# Reading a nanobody interface with acyl carrier protein

The target is an acyl carrier protein from Clostridia.

Target sequence: MVLEKVKAILSEQFDVEEDSITPDTNLSEDLEADSLDVVDLLMSIEDEFEIEVPDEEIENIKTVDQLVKYIEANMK

Starting nanobody: EVQLVESGGGTVQPGGSLRLSCEVSGTEALIIEMGWDRQAPGKQRELVATIGILGYKKYADSVKGRFAISRDKDKNTVYLEMNNLKPEDTAVYYCDVLEYDRGYREFRRSWGQGTQVTVSS

Co-folded model of the target and the binder:
């Protein structure tokens, strides 16, 4: 469920097919997310899942799997 | 107030190397991008290299393959390794940061005072 929602958000933001996104997909290397993309993604994730991602954790979230695991650990 | 402290500039012969450093402090805003600009006498400031919070790097075409940007996350420090330096690389190099203030939802870009790099034959 979380993974599917994350894939939908990434598909819309980066204009890629959801099926091309896997847990191993790297946000920076594979999707070429620049600094502004990171802010947009952060806002979308926090709004969708009603969570807060602390500034110090953002640097550690580099793959789709890491993002999903962070969300699962921090949603109610 | 954000503070940017550059170091590592100097004078070298063509083909030489220098390593610039910039330490960023005095801010609680999210630093989403760090980088280097340069300005030669009589020219407009130009982007040299940037590195994003997730590690994505960009380079000006004129320095690609010769310069390498990196970041030390623990120190909020960005580096520029400059190899195979040419006379046209002579400029004042400015550290820059892009901050995002999540409370005000505002971007803020700041520059350091600059460090001189001179490549002379």

Numbering runs sequentially along each chain, not by an antibody scheme. Residues belong to the binder unless marked as the target's. Every structure and outcome here comes from computation, not from an assay.

The starting design uses all three CDRs. In CDR1, L30 rests on target D55 and I58, I32 meets target S35 and V39, and E33 hydrogen-bonds to that serine. In CDR2, I53 and L54 flank target V38, while Y56 and K58 meet target D34. In CDR3, Y100 and F107 lie against target V39, and R102 forms salt bridges with target E46 and D55. Framework R71 pairs with target E59.

Each mutant is compared with the parent, the best design up to that point.

## 1. I31V+F107Y

I31 in CDR1 has no steady contact, while F107 covers target L36 and V39. The modelled interaction gets stronger, and this mutant becomes the parent. Y107 keeps only the contact with target L36, V31 stays off the interface, and K58 settles against target D34. Neither substitution can be credited alone.

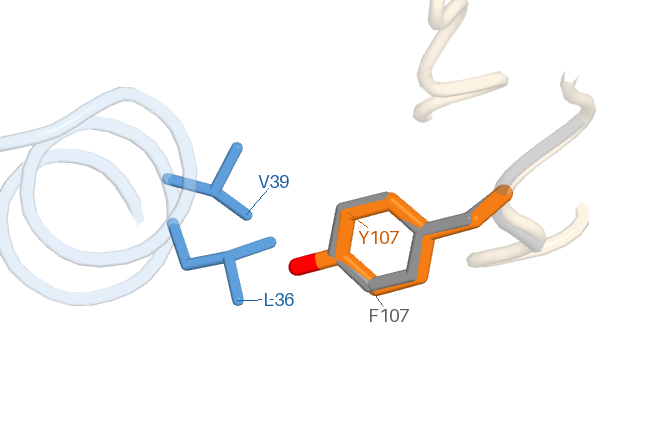
F107Y beside target L36 and V39, with the old side chain gray, the new one orange and target residues blue. These views use one predicted model apiece and draw its polar contacts as dashes; only those that persist from model to model count as bonds in the text.

## 2. E28S+Y56G

E28 in CDR1 makes no lasting contact. Y56 lies along target loop residues E32, A33 and D34 and has a backbone hydrogen bond with target S28. The pair is predicted to destabilize the complex, so the parent stays. Neither new residue engages the target, and K58 fits less closely against target D34. Losing the ring's broad surface is the likelier cause.

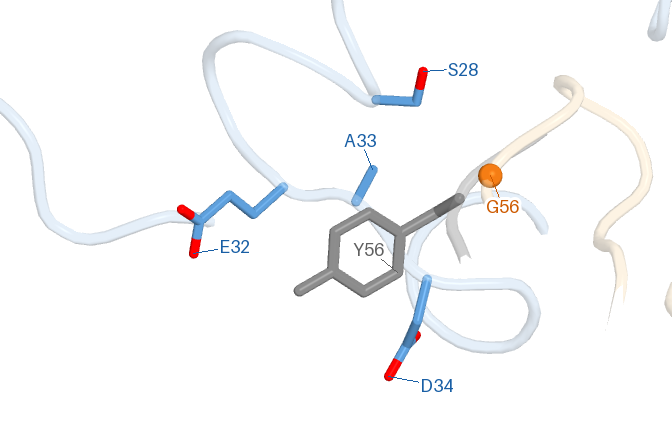
Y56G with target S28, E32, A33 and D34.

## 3. Y56L+Y100D

Y56 covers the target's E32–D34 loop, and Y100 touches target V39. The change is computed to be highly unfavorable and is dropped. No reliable binding arrangement emerges, so new contacts cannot be read. Aspartate may be a poor neighbor for valine on an acidic target, but leucine could also be responsible.

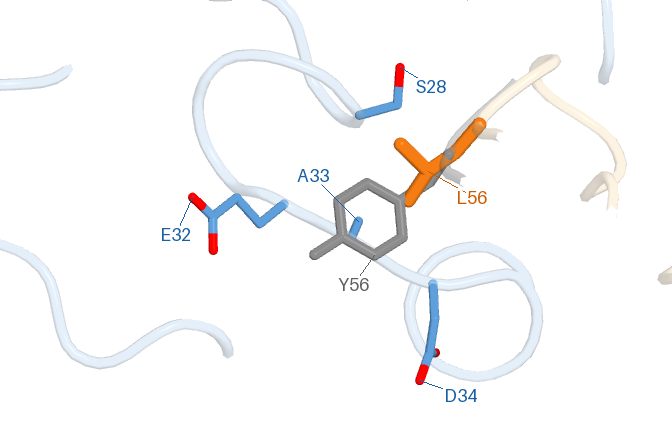
Y56L near target S28, E32, A33 and D34.

## 4. L30H+E33L

L30 leans on target D55 and I58, and E33 hydrogen-bonds to target S35. The modelled interaction gets much weaker, leaving the parent in place. The binder's placement becomes uncertain. Plausibly, a greasy contact turns polar just as a polar one loses its hydrogen-bonding group.

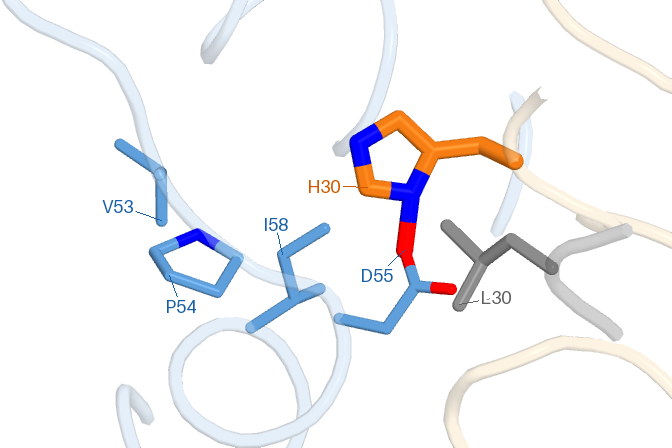
L30H near target V53, P54, D55 and I58.

## 5. L54H+R102S

L54 nestles against target L27, V38 and E59. R102 bridges target E46 and D55, touches target L42 and bonds to the backbone of target V53. Together the substitutions are computed to be unfavorable and are not kept.

H54 finds hydrogen bonds to the backbone of target E59 and I61 but leaves target L27. S102 manages only a hydrogen bond to target D55, and E33 loses target S35. The new bonds apparently cannot repay the lost salt bridges and hydrophobic contact.

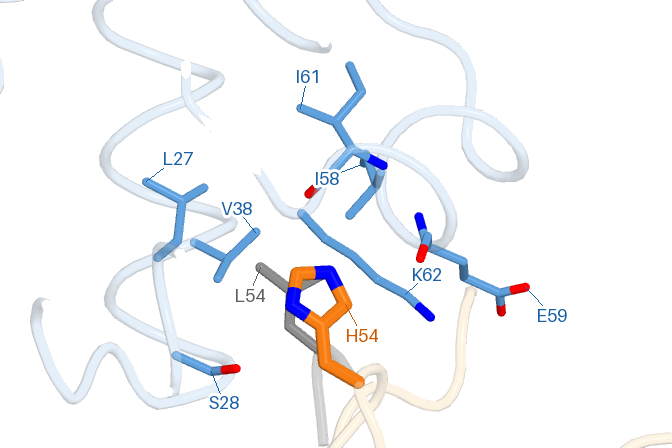
L54H among target L27, V38, E59, I61 and K62.

## 6. L30Y+E33D

In the parent, L30 meets target D55 and I58, and E33 reaches target S35. This pair is predicted to destabilize the complex severely and is set aside. There is no trustworthy structure to inspect. Tyrosine may be too bulky, or aspartate too short despite keeping the charge.

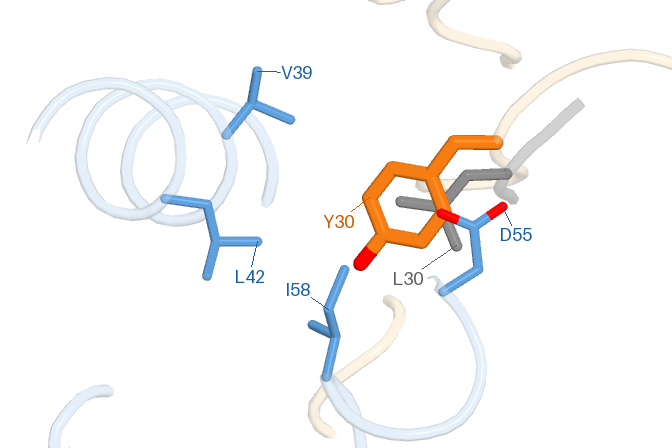
L30Y near target V39, L42, D55 and I58.

## 7. L54V+Y56I

L54 contacts target L27, V38 and E59, while Y56 lines the target's E32–D34 loop. The modelled interaction weakens sharply, and the parent stands. V54 only grazes target A33 and V38, I56 just brushes target A33, and E33 lets go of target S35. Both replacements are hydrophobic but smaller and branched near the backbone, which suggests that reach and shape matter.

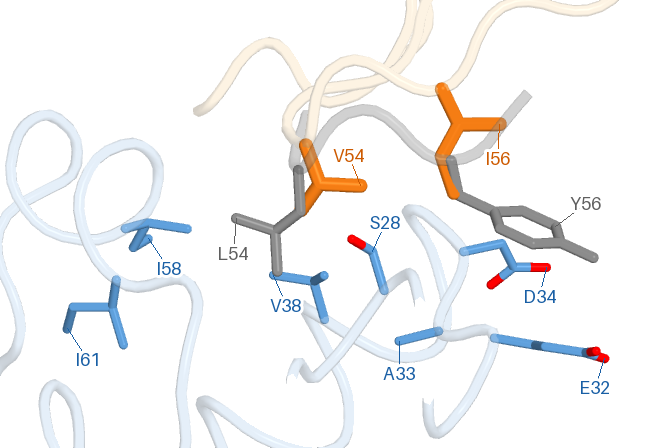
L54V+Y56I with target S28, E32, A33, D34 and V38.

## 8. L54G

This removes the side chain lying against target L27, V38 and E59. It is computed to be very unfavorable and is discarded. G54 only skims target S28 and K62, and Y56 loses its hold on target S28 and E32. As a single substitution, it shows the leucine's importance: L54 probably both fills space and steadies its neighbor.

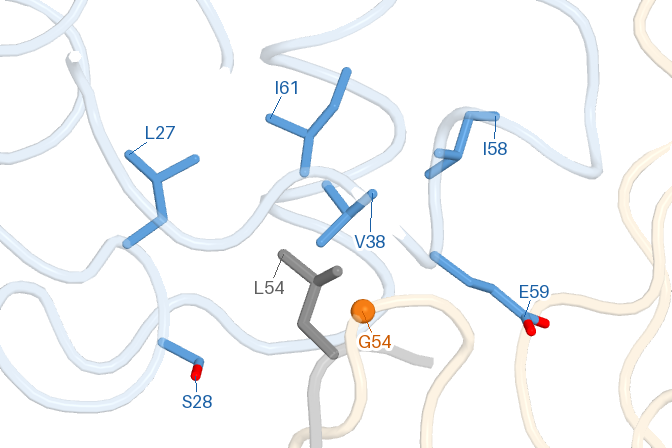
L54G among target L27, S28, V38, I58, E59 and I61.

## 9. I53F+Y107R

I53 sits against target V38, I58 and E59, and Y107 against target L36. A large destabilization is predicted, so the parent is unchanged. The complex has no dependable geometry. Phenylalanine might crowd its site, or arginine might suit the target's leucine poorly.

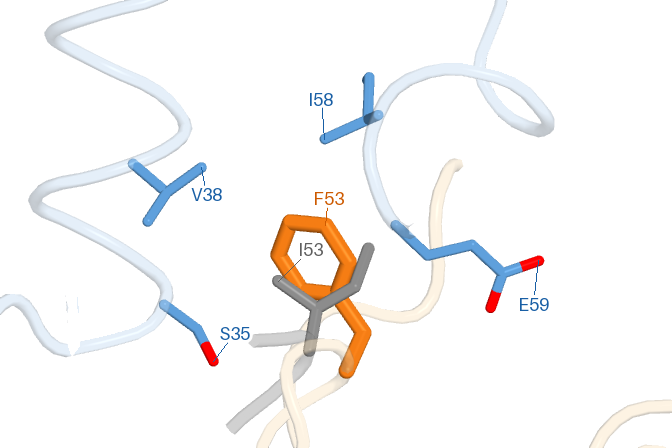
I53F near target S35, V38, I58 and E59.

## 10. Y56W+Y100H

Y56 spans target E32 to D34, and Y100 rests on target V39. The modelled interaction gets far weaker, and neither substitution is retained. With the binder's position unresolved, contacts offer no explanation. Keeping aromatic rings at both sites is evidently not enough.

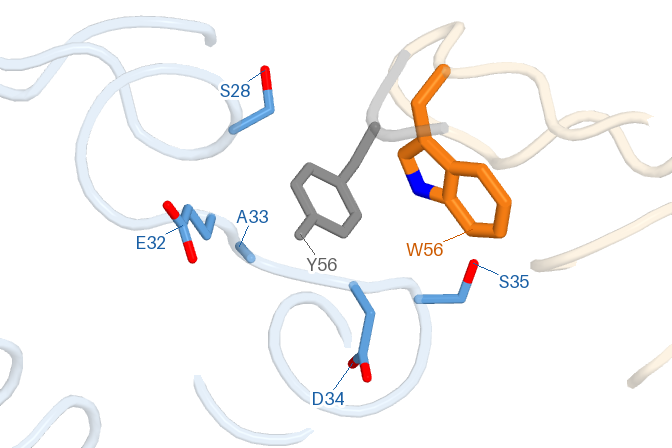
Y56W near target S28, E32, A33, D34 and S35.

## 11. L54I+L98P

L54 fits against target L27, V38 and E59, whereas L98 in CDR3 hardly reaches target S35. The pair is computed to be strongly unfavorable and is dropped. No convincing complex forms in the prediction. Isoleucine's branching may fit badly, though proline could also distort the base of CDR3.

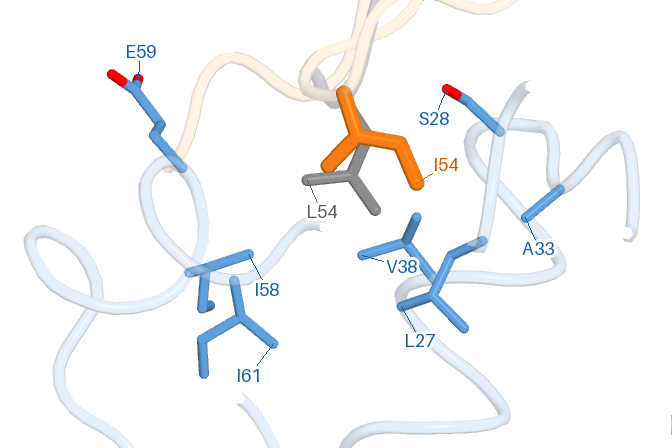
L54I near target L27, V38, I58, E59 and I61.

## 12. Y56A+L98V

Y56 covers the target's E32–D34 loop, and L98 lightly brushes target S35. The substitutions are predicted to destabilize the complex, so the parent remains. A56 makes only glancing contact with target S28 and A33, V98 has no steady partner, and K58 loosens against target D34. As with glycine, a small residue seems to leave the loop uncovered.

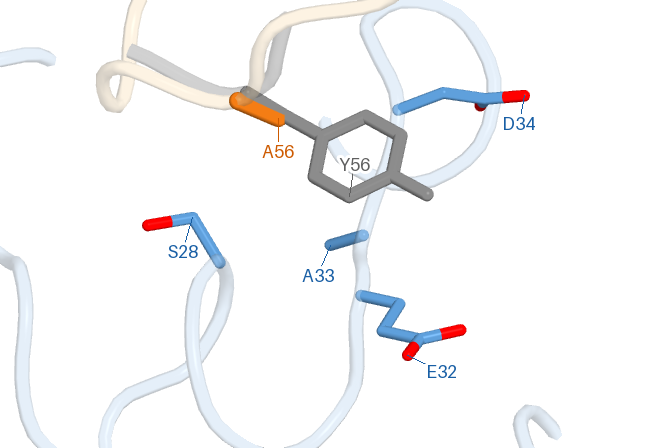
Y56A with target S28, E32, A33 and D34.

## 13. A29L+Y104T

Neither A29 in CDR1 nor Y104 in CDR3 has a steady contact with the target. The pair is computed to be favorable and becomes the new parent. L29 and T104 also stay off the interface, so contacts do not explain the gain. An effect on loop shape is possible.

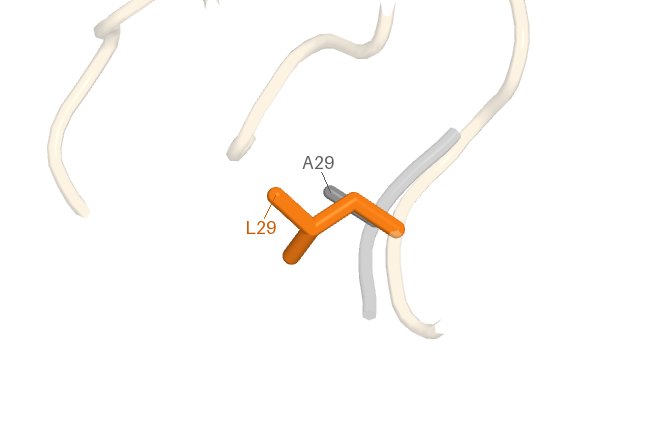
A29L, with no target residue close enough to draw.

## 14. G52A

G52 in CDR2 has no side chain and no lasting contact. Adding a methyl group is predicted to stabilize the complex, and A52 is carried forward. It touches target D34 and S35, and R71 regains the salt bridge with target E59 seen in the starting design. The methyl probably fills a small gap and may also stiffen the loop.

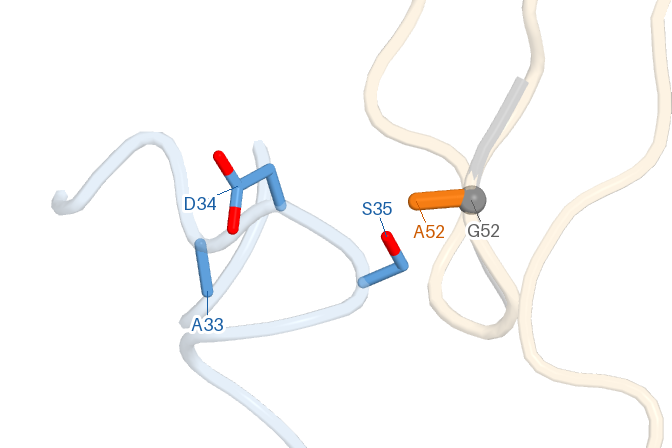
G52A beside target A33, D34 and S35.

## 15. L54V

L54 still contacts target L27, V38 and E59. With valine as the only change, the modelled interaction gets much weaker, and leucine is retained. V54 keeps target V38 but loses the other two. It gains a backbone hydrogen bond with target S28 while Y56 loses its own. Valine appears too short to span the site, which could account for much of mutant 7's loss.

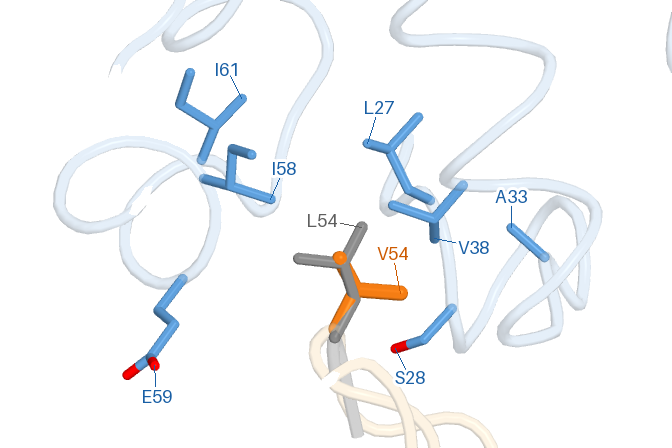
L54V among target L27, S28, V38, I58, E59 and I61.

## 16. Y100R+Y107F

Y100 touches target V39, and Y107 touches target L36. The modelled interaction is essentially unchanged, and the parent is kept. R100 and F107 make the same contacts as their predecessors. Arginine's long hydrocarbon stem can probably stand in for the ring, and the hydroxyl at 107 seems dispensable, unless the two effects cancel.

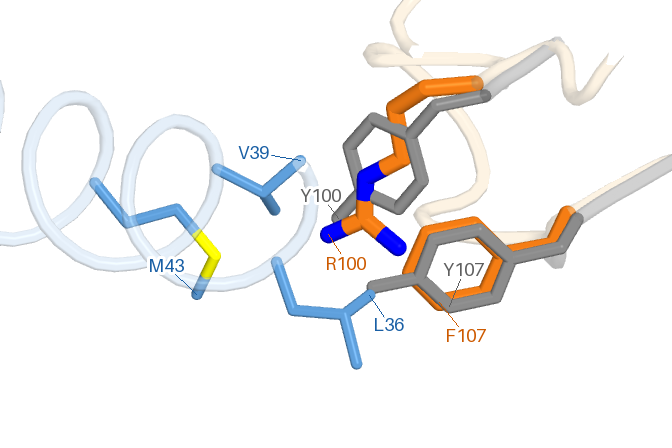
Y100R+Y107F with target L36, V39 and M43.

## 17. A52G+Y56R

A52 meets target D34 and S35, and Y56 lies along target E32 to D34. This pair is predicted to destabilize the complex greatly and is not adopted. G52 scarcely reaches target S35. R56 bonds to the backbone of target S28 and touches target E32, but forms no salt bridge, and L54 slips off target L27. Undoing the favorable alanine probably contributes, and positive charge offers no evident rescue.

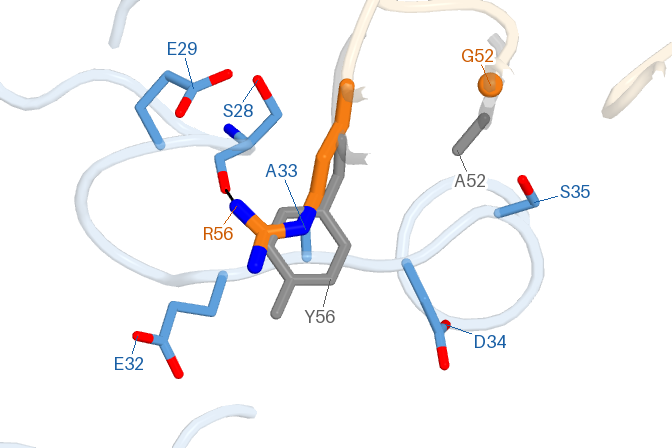
A52G+Y56R with target S28, E32, A33, D34 and S35.

## 18. I32V+Y107H

I32 contacts target S35 and V39, and Y107 contacts target L36. The change is computed to be very unfavorable, so the parent stays. V32 and H107 keep the same partners, leaving the loss unexplained by contacts. Smaller side chains may simply bury less hydrophobic surface.

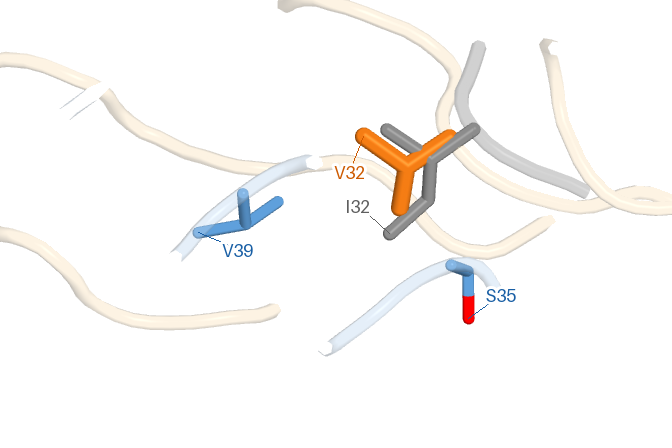
I32V beside target S35 and V39.

## What this target wants

The best design is mutant 14, which carries A29L+I31V+G52A+Y104T+F107Y. Its interface is confidently modelled, and its predicted interaction is far stronger than the starting design's.

Final nanobody: EVQLVESGGGTVQPGGSLRLSCEVSGTELLVIEMGWDRQAPGKQRELVATIAILGYKKYADSVKGRFAISRDKDKNTVYLEMNNLKPEDTAVYYCDVLEYDRGTREYRRSWGQGTQVTVSS

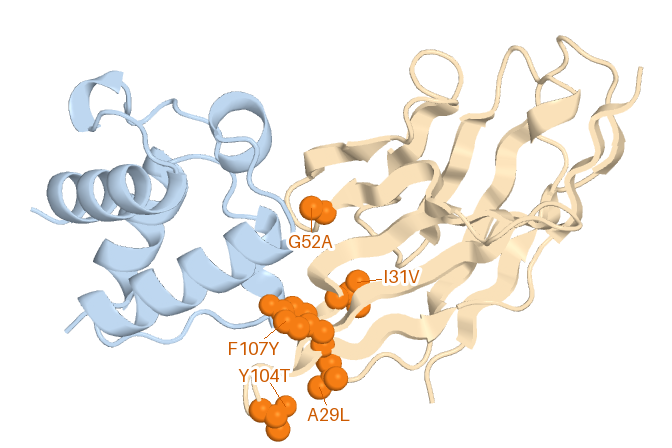
The final complex, with the target pale blue, the binder pale orange and side chains that differ from the start as orange spheres.

The predictions favor a closely fitted CDR2. The clearest evidence supports alanine over glycine at 52, against target D34 and S35, and leucine at 54, reaching target L27, V38 and E59. Tyrosine appears best at 56, along the target's E32–D34 loop, although every replacement came with a second substitution.

Around this core, they favor keeping hydrophobic L30, I32 and I53 against the target's helices, and E33 bonded to target S35. K58, R71 and R102 supply positive charges for target D34, E59 and the E46/D55 pair, respectively. These preferences are less certain, because none was tested alone. In CDR3, tyrosine or arginine at 100 and tyrosine or phenylalanine at 107 appear able to cover target V39 and L36.

The predictions argue against shortening L54, stripping the ring from 56, or giving up R102's salt bridges. They also warn against assuming that a similar side chain will fit, or that arginine helps anywhere on an acidic target.